# Mutating a nanobody against an mRNA interferase: residue swaps, contacts and predicted effects

The target is an mRNA interferase from Actinomycetota.

Target sequence, numbered along the chain: MNPGTIWYAKPDPTVGREQTGRRPVLVVSSSDFARNIPDLVVAVPLTSRDRGLRHHISVVGDDTNLESETWALCEQVRAISRSRLDRMVGTVDRATLEAVRGVIATFLDL

Starting nanobody, also numbered straight along the chain: QVQLQESGGGLVQAGGSLRLSCTTSGLTNDYYILSWFRQAPGEEREFVGAIVALVDSTDYADSVKGRFTISRDNAKNTFYLQMNSLKTEDTAVYYCAARDINSRSSGKPYQYWGQGTQVTVSS

Every structure and every binding outcome described here is a computer prediction; none of it was measured in an assay.

## S57P

What is the expected affinity change for the S57P variant of the starting nanobody? A large decrease, so the starting design remains the running best.

Binder Ser57 sits in CDR2, where its side chain hydrogen-bonds to target Glu98. Proline cannot make that bond, and no trustworthy model of the variant's interface emerges, so its new contacts are unknown. Proline also restricts the backbone, which may disturb the loop and the neighbors it positions.

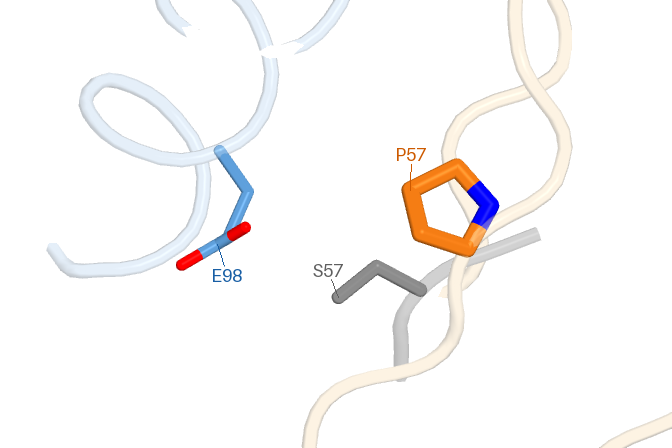
Close-up of S57P, with the old side chain in gray, the new one in orange and target Glu98 in blue. Each close-up shows one of several predicted models, with close polar atoms joined by dashes; the discussion ignores those that don't recur across predictions.

## S103V

Is it true that S103V would leave binding to the target unaffected? Yes, it is predicted to be essentially unaffected, and the running best stays as it was.

Binder Ser103, in CDR3, makes only slight contact with target Ser58 and Trp71. Valine keeps the slight contact with Ser58 and loses the one with Trp71. Elsewhere, the salt bridge between binder Arg99 and target Asp93 disappears from the model. The side chain does little before or after, which probably explains the small effect.

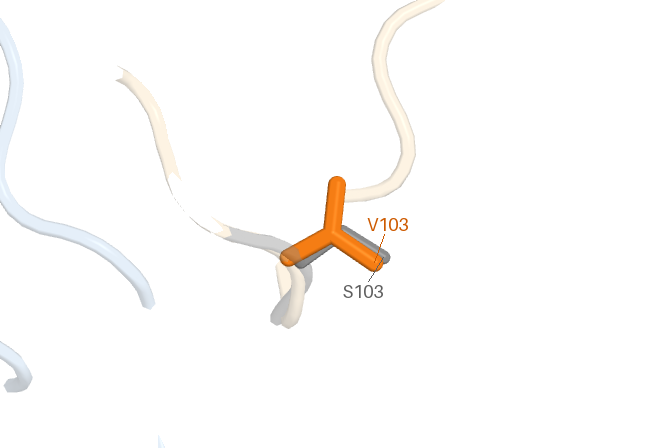
Close-up of S103V; no target residue is close enough to be drawn.

## V55L

Is the V55L variant worse at binding than the running best? No, the two are predicted to be comparable, and the swap is not carried forward.

Binder Val55, in CDR2, rests against target Gly102. The larger leucine reaches Glu98 and Arg101 as well, and binder Tyr31 now meets Val103. In exchange, binder Leu54 loses its contact with Thr106. One reading is that the extra surface is offset by that loss, and that a greasy side chain gains little beside the charged Glu98 and Arg101.

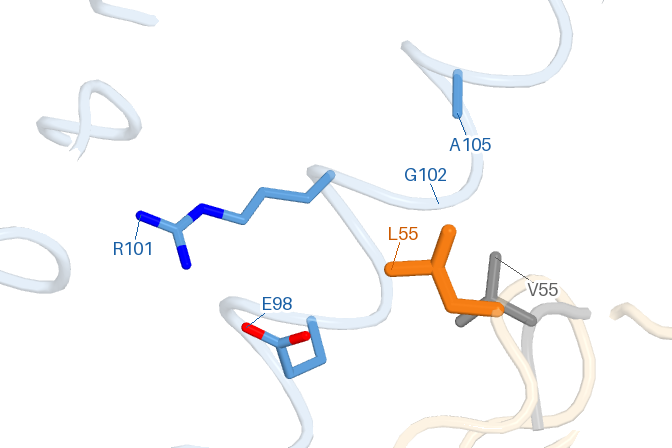
Close-up of V55L, with target residues Glu98, Arg101, Gly102 and Ala105.

## S103A

What is the expected affinity change for the S103A variant? An increase, so this candidate becomes the running best and Ala103 is carried forward.

Alanine removes the hydroxyl of binder Ser103. In the new model, the backbone at 103 hydrogen-bonds to target Ser58, and binder Ser105 gains two hydrogen bonds to Glu69, one from its backbone and one from its side chain. The Arg99 salt bridge with Asp93 is lost, as it was with valine here. The gain may come from the small side chain letting this stretch of CDR3 settle closer to the target.

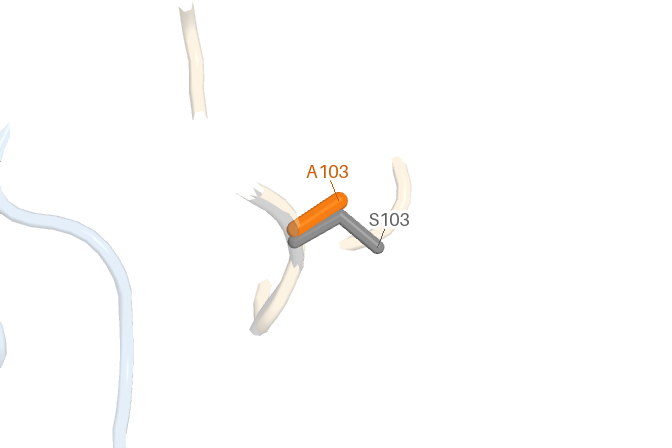
Close-up of S103A; no target residue is close enough to be drawn.

## N102Q with S106T

Is it true that N102Q and S106T together would leave binding unaffected? No, binding is predicted to drop a long way, and neither swap is kept.

In the running best, the side chain of binder Asn102 hydrogen-bonds to the backbone of target Leu53 and His56 and lies against Arg54, while its own backbone bonds to Trp71. Glutamine has the same amide on a longer arm. It bonds to the backbone of Arg54 instead, and the Trp71 bond is gone. At binder position 106, threonine loses the backbone hydrogen bond that serine makes to Glu69. The Ala103 bond to Ser58 and the Ser105 side-chain bond to Glu69 vanish too. The extra length at 102 may be what misplaces the amide, but the two swaps cannot be separated here.

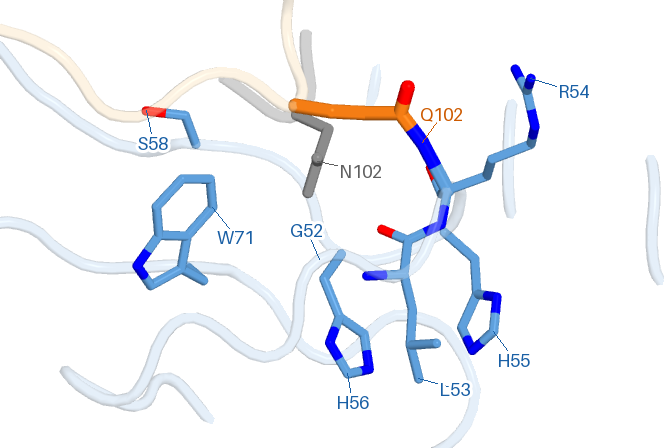
Close-up of N102Q, with target residues Gly52, Leu53, Arg54, His55, His56, Ser58 and Trp71.

## Y31N with S105T

Is the variant carrying Y31N and S105T worse at binding than the running best? No, they are predicted to be comparable, and the running best does not change.

Binder Tyr31, in CDR1, lies against target Arg54 and Val103; asparagine keeps only a light touch on Arg54. Threonine at binder position 105 preserves both hydrogen bonds to Glu69, as expected of a side chain that still carries a hydroxyl. Nearby bonds reshuffle: Arg99 trades its bond to the Ser58 backbone for the Asp93 salt bridge, and Asn102 shifts one bond from the Leu53 backbone to that of Arg54 and gains a backbone bond to Ser58. These gains may compensate for the lost tyrosine contacts, though the pair does not show what either swap does alone.

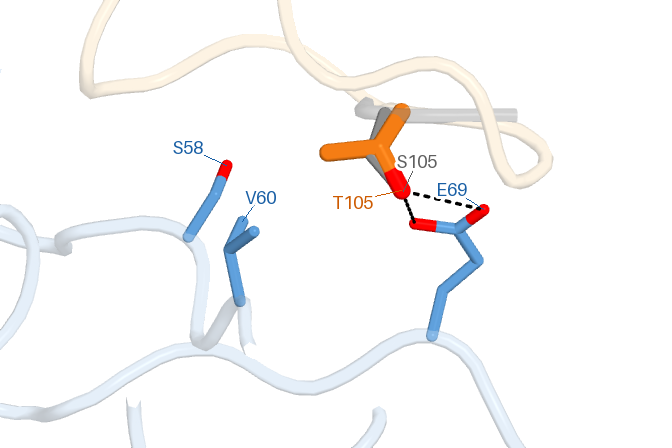
Close-up of S105T, with target residues Ser58, Val60 and Glu69.

## L54S

What is the expected affinity change for the L54S variant? A large decrease, and Leu54 stays.

Binder Leu54, in CDR2, sits against Val103 and Thr106 on a target helix. Serine is smaller and polar, and the variant yields no interface model reliable enough to read. The likely reason for the drop is the loss of greasy surface against Val103, which a hydroxyl cannot replace.

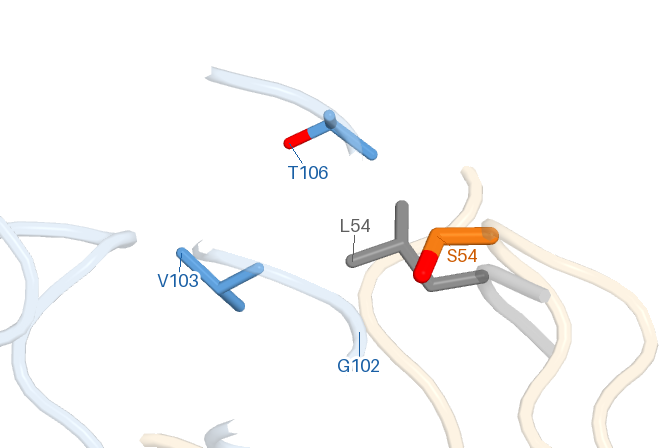
Close-up of L54S, with target residues Gly102, Val103 and Thr106.

## S57P with G107E

Is it true that S57P combined with G107E would leave binding unaffected? No, a steep drop is predicted, and the running best stands.

Binder Ser57 still bonds to target Glu98 before the change, and proline again gives that up. Binder Gly107, in CDR3, only grazes target Glu69, and glutamate there would bring a negative charge near another. The variant's interface cannot be modelled with confidence. S57P was also predicted far worse by itself in the starting design, so it could account for the drop, leaving the effect of G107E unknown.

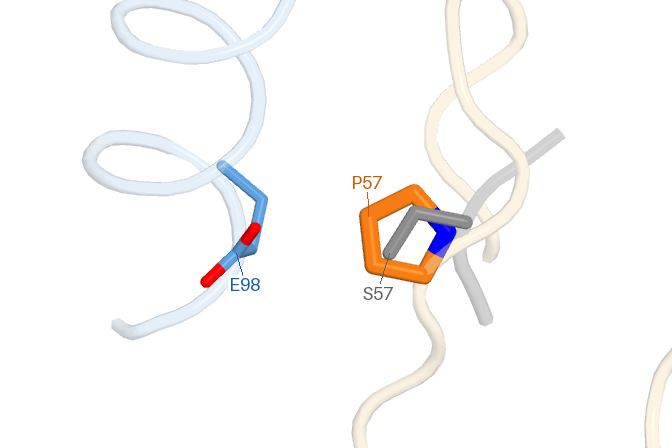
Close-up of S57P in this pair, with target Glu98.

## S105L

Is the S105L variant worse at binding than the running best? Yes, it is predicted to be worse, and Ser105 is retained.

Leucine keeps the backbone hydrogen bond to target Glu69 but loses the side-chain one. It rests against Ser58 and Val60 instead. Arg99 regains its salt bridge with Asp93 while losing its bond to the Ser58 backbone. The drop probably reflects a greasy side chain replacing a polar one beside a charged glutamate; threonine, which keeps the hydroxyl, came with no predicted loss in its pair.

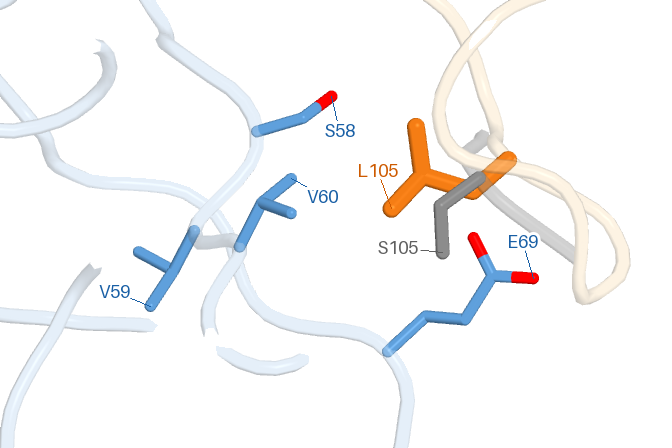
Close-up of S105L, with target residues Ser58, Val59, Val60 and Glu69.

## N102Y

What is the expected affinity change for the N102Y variant? A large decrease, so Asn102 remains.

The asparagine being replaced reaches the backbone of Leu53 and His56 and touches Arg54. Tyrosine is much bulkier and has no amide. The new contacts cannot be trusted, but its ring is probably too large for the space that asparagine fills.

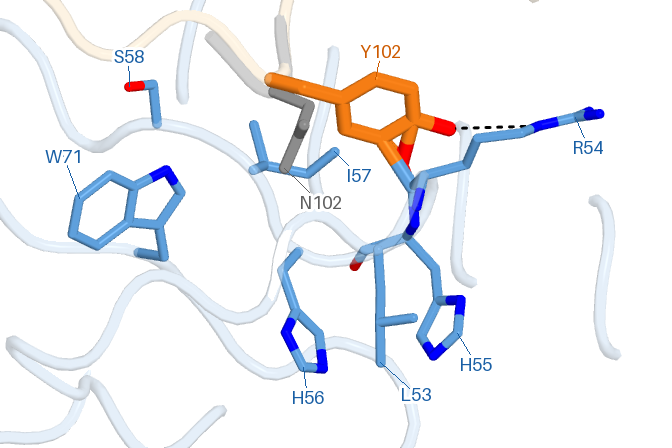
Close-up of N102Y, with target residues Leu53, Arg54, His55, His56, Ile57, Ser58 and Trp71.

## I101D

Is it true that I101D would leave binding unaffected? No, it is predicted to fall sharply, and the running best is unchanged.

Binder Ile101, in CDR3, nestles against target Ile57 and Ala99, and its backbone pairs with that of Ser58. Aspartate puts a negative charge where a greasy side chain sat, and the resulting interface has no dependable model. A charge set among nonpolar neighbors is the likely problem.

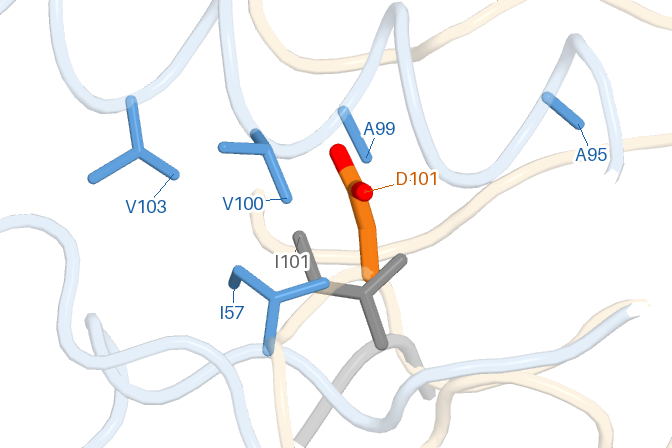
Close-up of I101D, with the variant laid onto the earlier design's pose and target residues Ile57, Ala95, Ala99, Val100 and Val103.

## V52W

Is the V52W variant worse at binding than the running best? Yes, far worse by prediction, and Val52 is kept.

Binder Val52, in CDR2, lies against target Glu98 and Ala99. Tryptophan reaches Ala99 and Gly102 and gains a hydrogen bond to the backbone of Glu98. The surroundings pay for it: Ser57 loses its bond to Glu98, Arg99 its bond to the Ser58 backbone and Asn102 its bond to the Leu53 backbone, while binder Lys65 comes near the like-charged Arg94. The large ring probably pushes the nanobody out of its earlier fit.

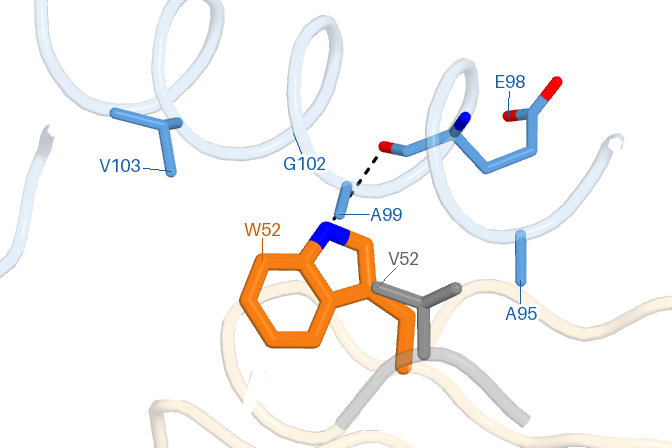
Close-up of V52W, with target residues Ala95, Glu98, Ala99, Gly102 and Val103.

## N102D

What is the expected affinity change for the N102D variant? A large decrease, and the swap is dropped.

Aspartate is almost the same size as asparagine but carries a negative charge in place of the amide. No reliable interface model is available. Since size barely changes, the likely culprit is the lost amide, which in the running best bonds to the backbone of target Leu53 and His56.

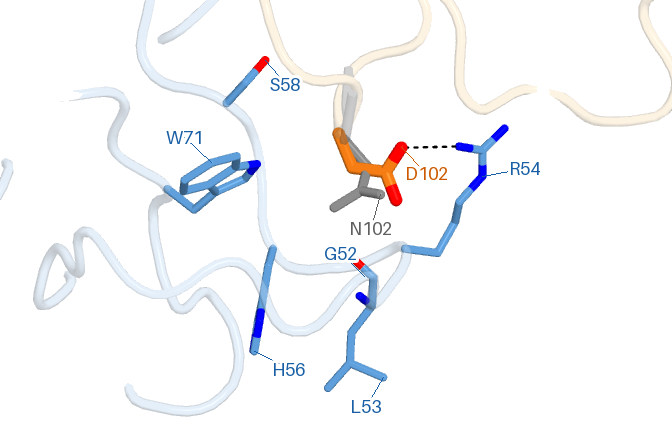
Close-up of N102D, with target residues Gly52, Leu53, Arg54, His56, Ser58 and Trp71.

## N29D with S57A

Is it true that N29D and S57A together would leave binding unaffected? No, binding is predicted to rise. This candidate becomes the running best, and both swaps are carried forward.

Binder Asn29, in CDR1, only brushes target Arg54; aspartate forms a salt bridge with it. Binder Asp100, already present in CDR3, now forms one with Arg54 too. At position 57, alanine gives up the hydrogen bond to Glu98 but still rests against that residue. Opposite charges meeting at Arg54 are a plausible source of the gain, though the contribution of each swap is not isolated. The result also suggests that losing the Ser57 bond was not, by itself, what made proline so costly.

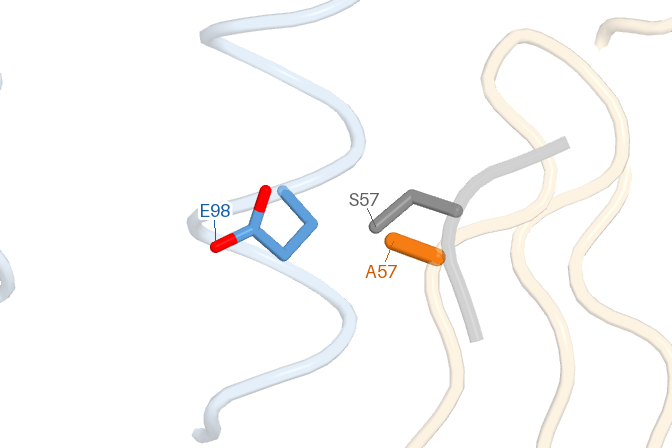
Close-up of S57A, with target Glu98.

## V55N

Is the V55N variant worse at binding than the running best? No, it's predicted to be better, and Asn55 joins the running best.

By this stage, binder Val55 has only faint contact with target Glu98 and Gly102. The asparagine side chain hydrogen-bonds to the backbone of Glu98. A polar side chain probably suits this spot because it can make a bond that valine, or the leucine tried earlier, cannot.

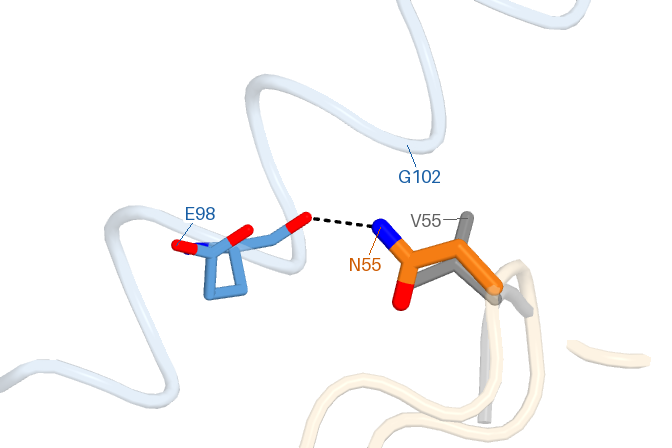
Close-up of V55N, with target residues Glu98 and Gly102.

## Y31V with A103Q

What is the expected affinity change for the variant with Y31V and A103Q? A large decrease, and the running best stays put.

Valine at binder position 31 retains only a faint contact with target Arg54, losing Val103. Glutamine at 103 loses the backbone hydrogen bond to Ser58. Farther off, Val52 parts from Glu98 and the Asp100 salt bridge with Arg54 breaks. The Arg99 salt bridge with Asp93 returns, without rescuing the prediction. The bulkier glutamine may disturb CDR3, but the pair does not reveal which swap does the harm.

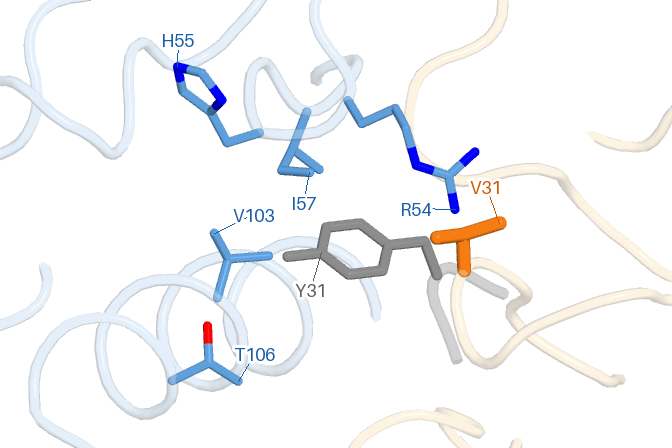
Close-up of Y31V, with target residues Arg54, His55, Ile57, Val103 and Thr106.

## The best design

The overall best is the nanobody carrying N29D, V55N, S57A and S103A, predicted to bind far better than the starting design.

Final sequence: QVQLQESGGGLVQAGGSLRLSCTTSGLTDDYYILSWFRQAPGEEREFVGAIVALNDATDYADSVKGRFTISRDNAKNTFYLQMNSLKTEDTAVYYCAARDINARSSGKPYQYWGQGTQVTVSS

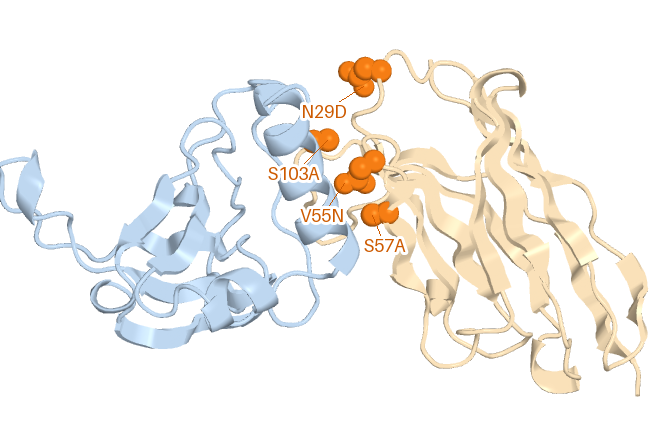
The whole final complex, with the target in pale blue, the binder in pale orange and the side chains that differ from the start as orange spheres.

## What this target wants from a binder

The predictions favor a greasy core against the target helix that runs through Ala95, Ala99 and Val103. Binder Ile101 and Leu54 supply it, and polar or charged replacements are predicted to be very costly. Val52 belongs to the same patch, where a moderate size is favored over a bulky ring.

Binder position 102 calls for asparagine. Tyrosine and aspartate each bring a large predicted loss, as does glutamine in its pair, so both the amide and its reach seem to matter.

Around target Arg54, negative charge is favored, as with Asp29 and Asp100, though Asp29 was tested only alongside S57A. Near Glu98, an asparagine at 55 is favored over valine, while 57 tolerates alanine but not proline. Near Glu69, a small hydroxyl side chain at 105 is preferred to leucine.

Position 103 favors alanine: serine and valine are predicted to be weaker, and glutamine appeared only in a poor pair. Tyr31 remains uncertain, since both of its replacements came with a second swap. The Arg99 salt bridge with Asp93 is a poor guide, because it comes and goes without tracking the predicted outcome.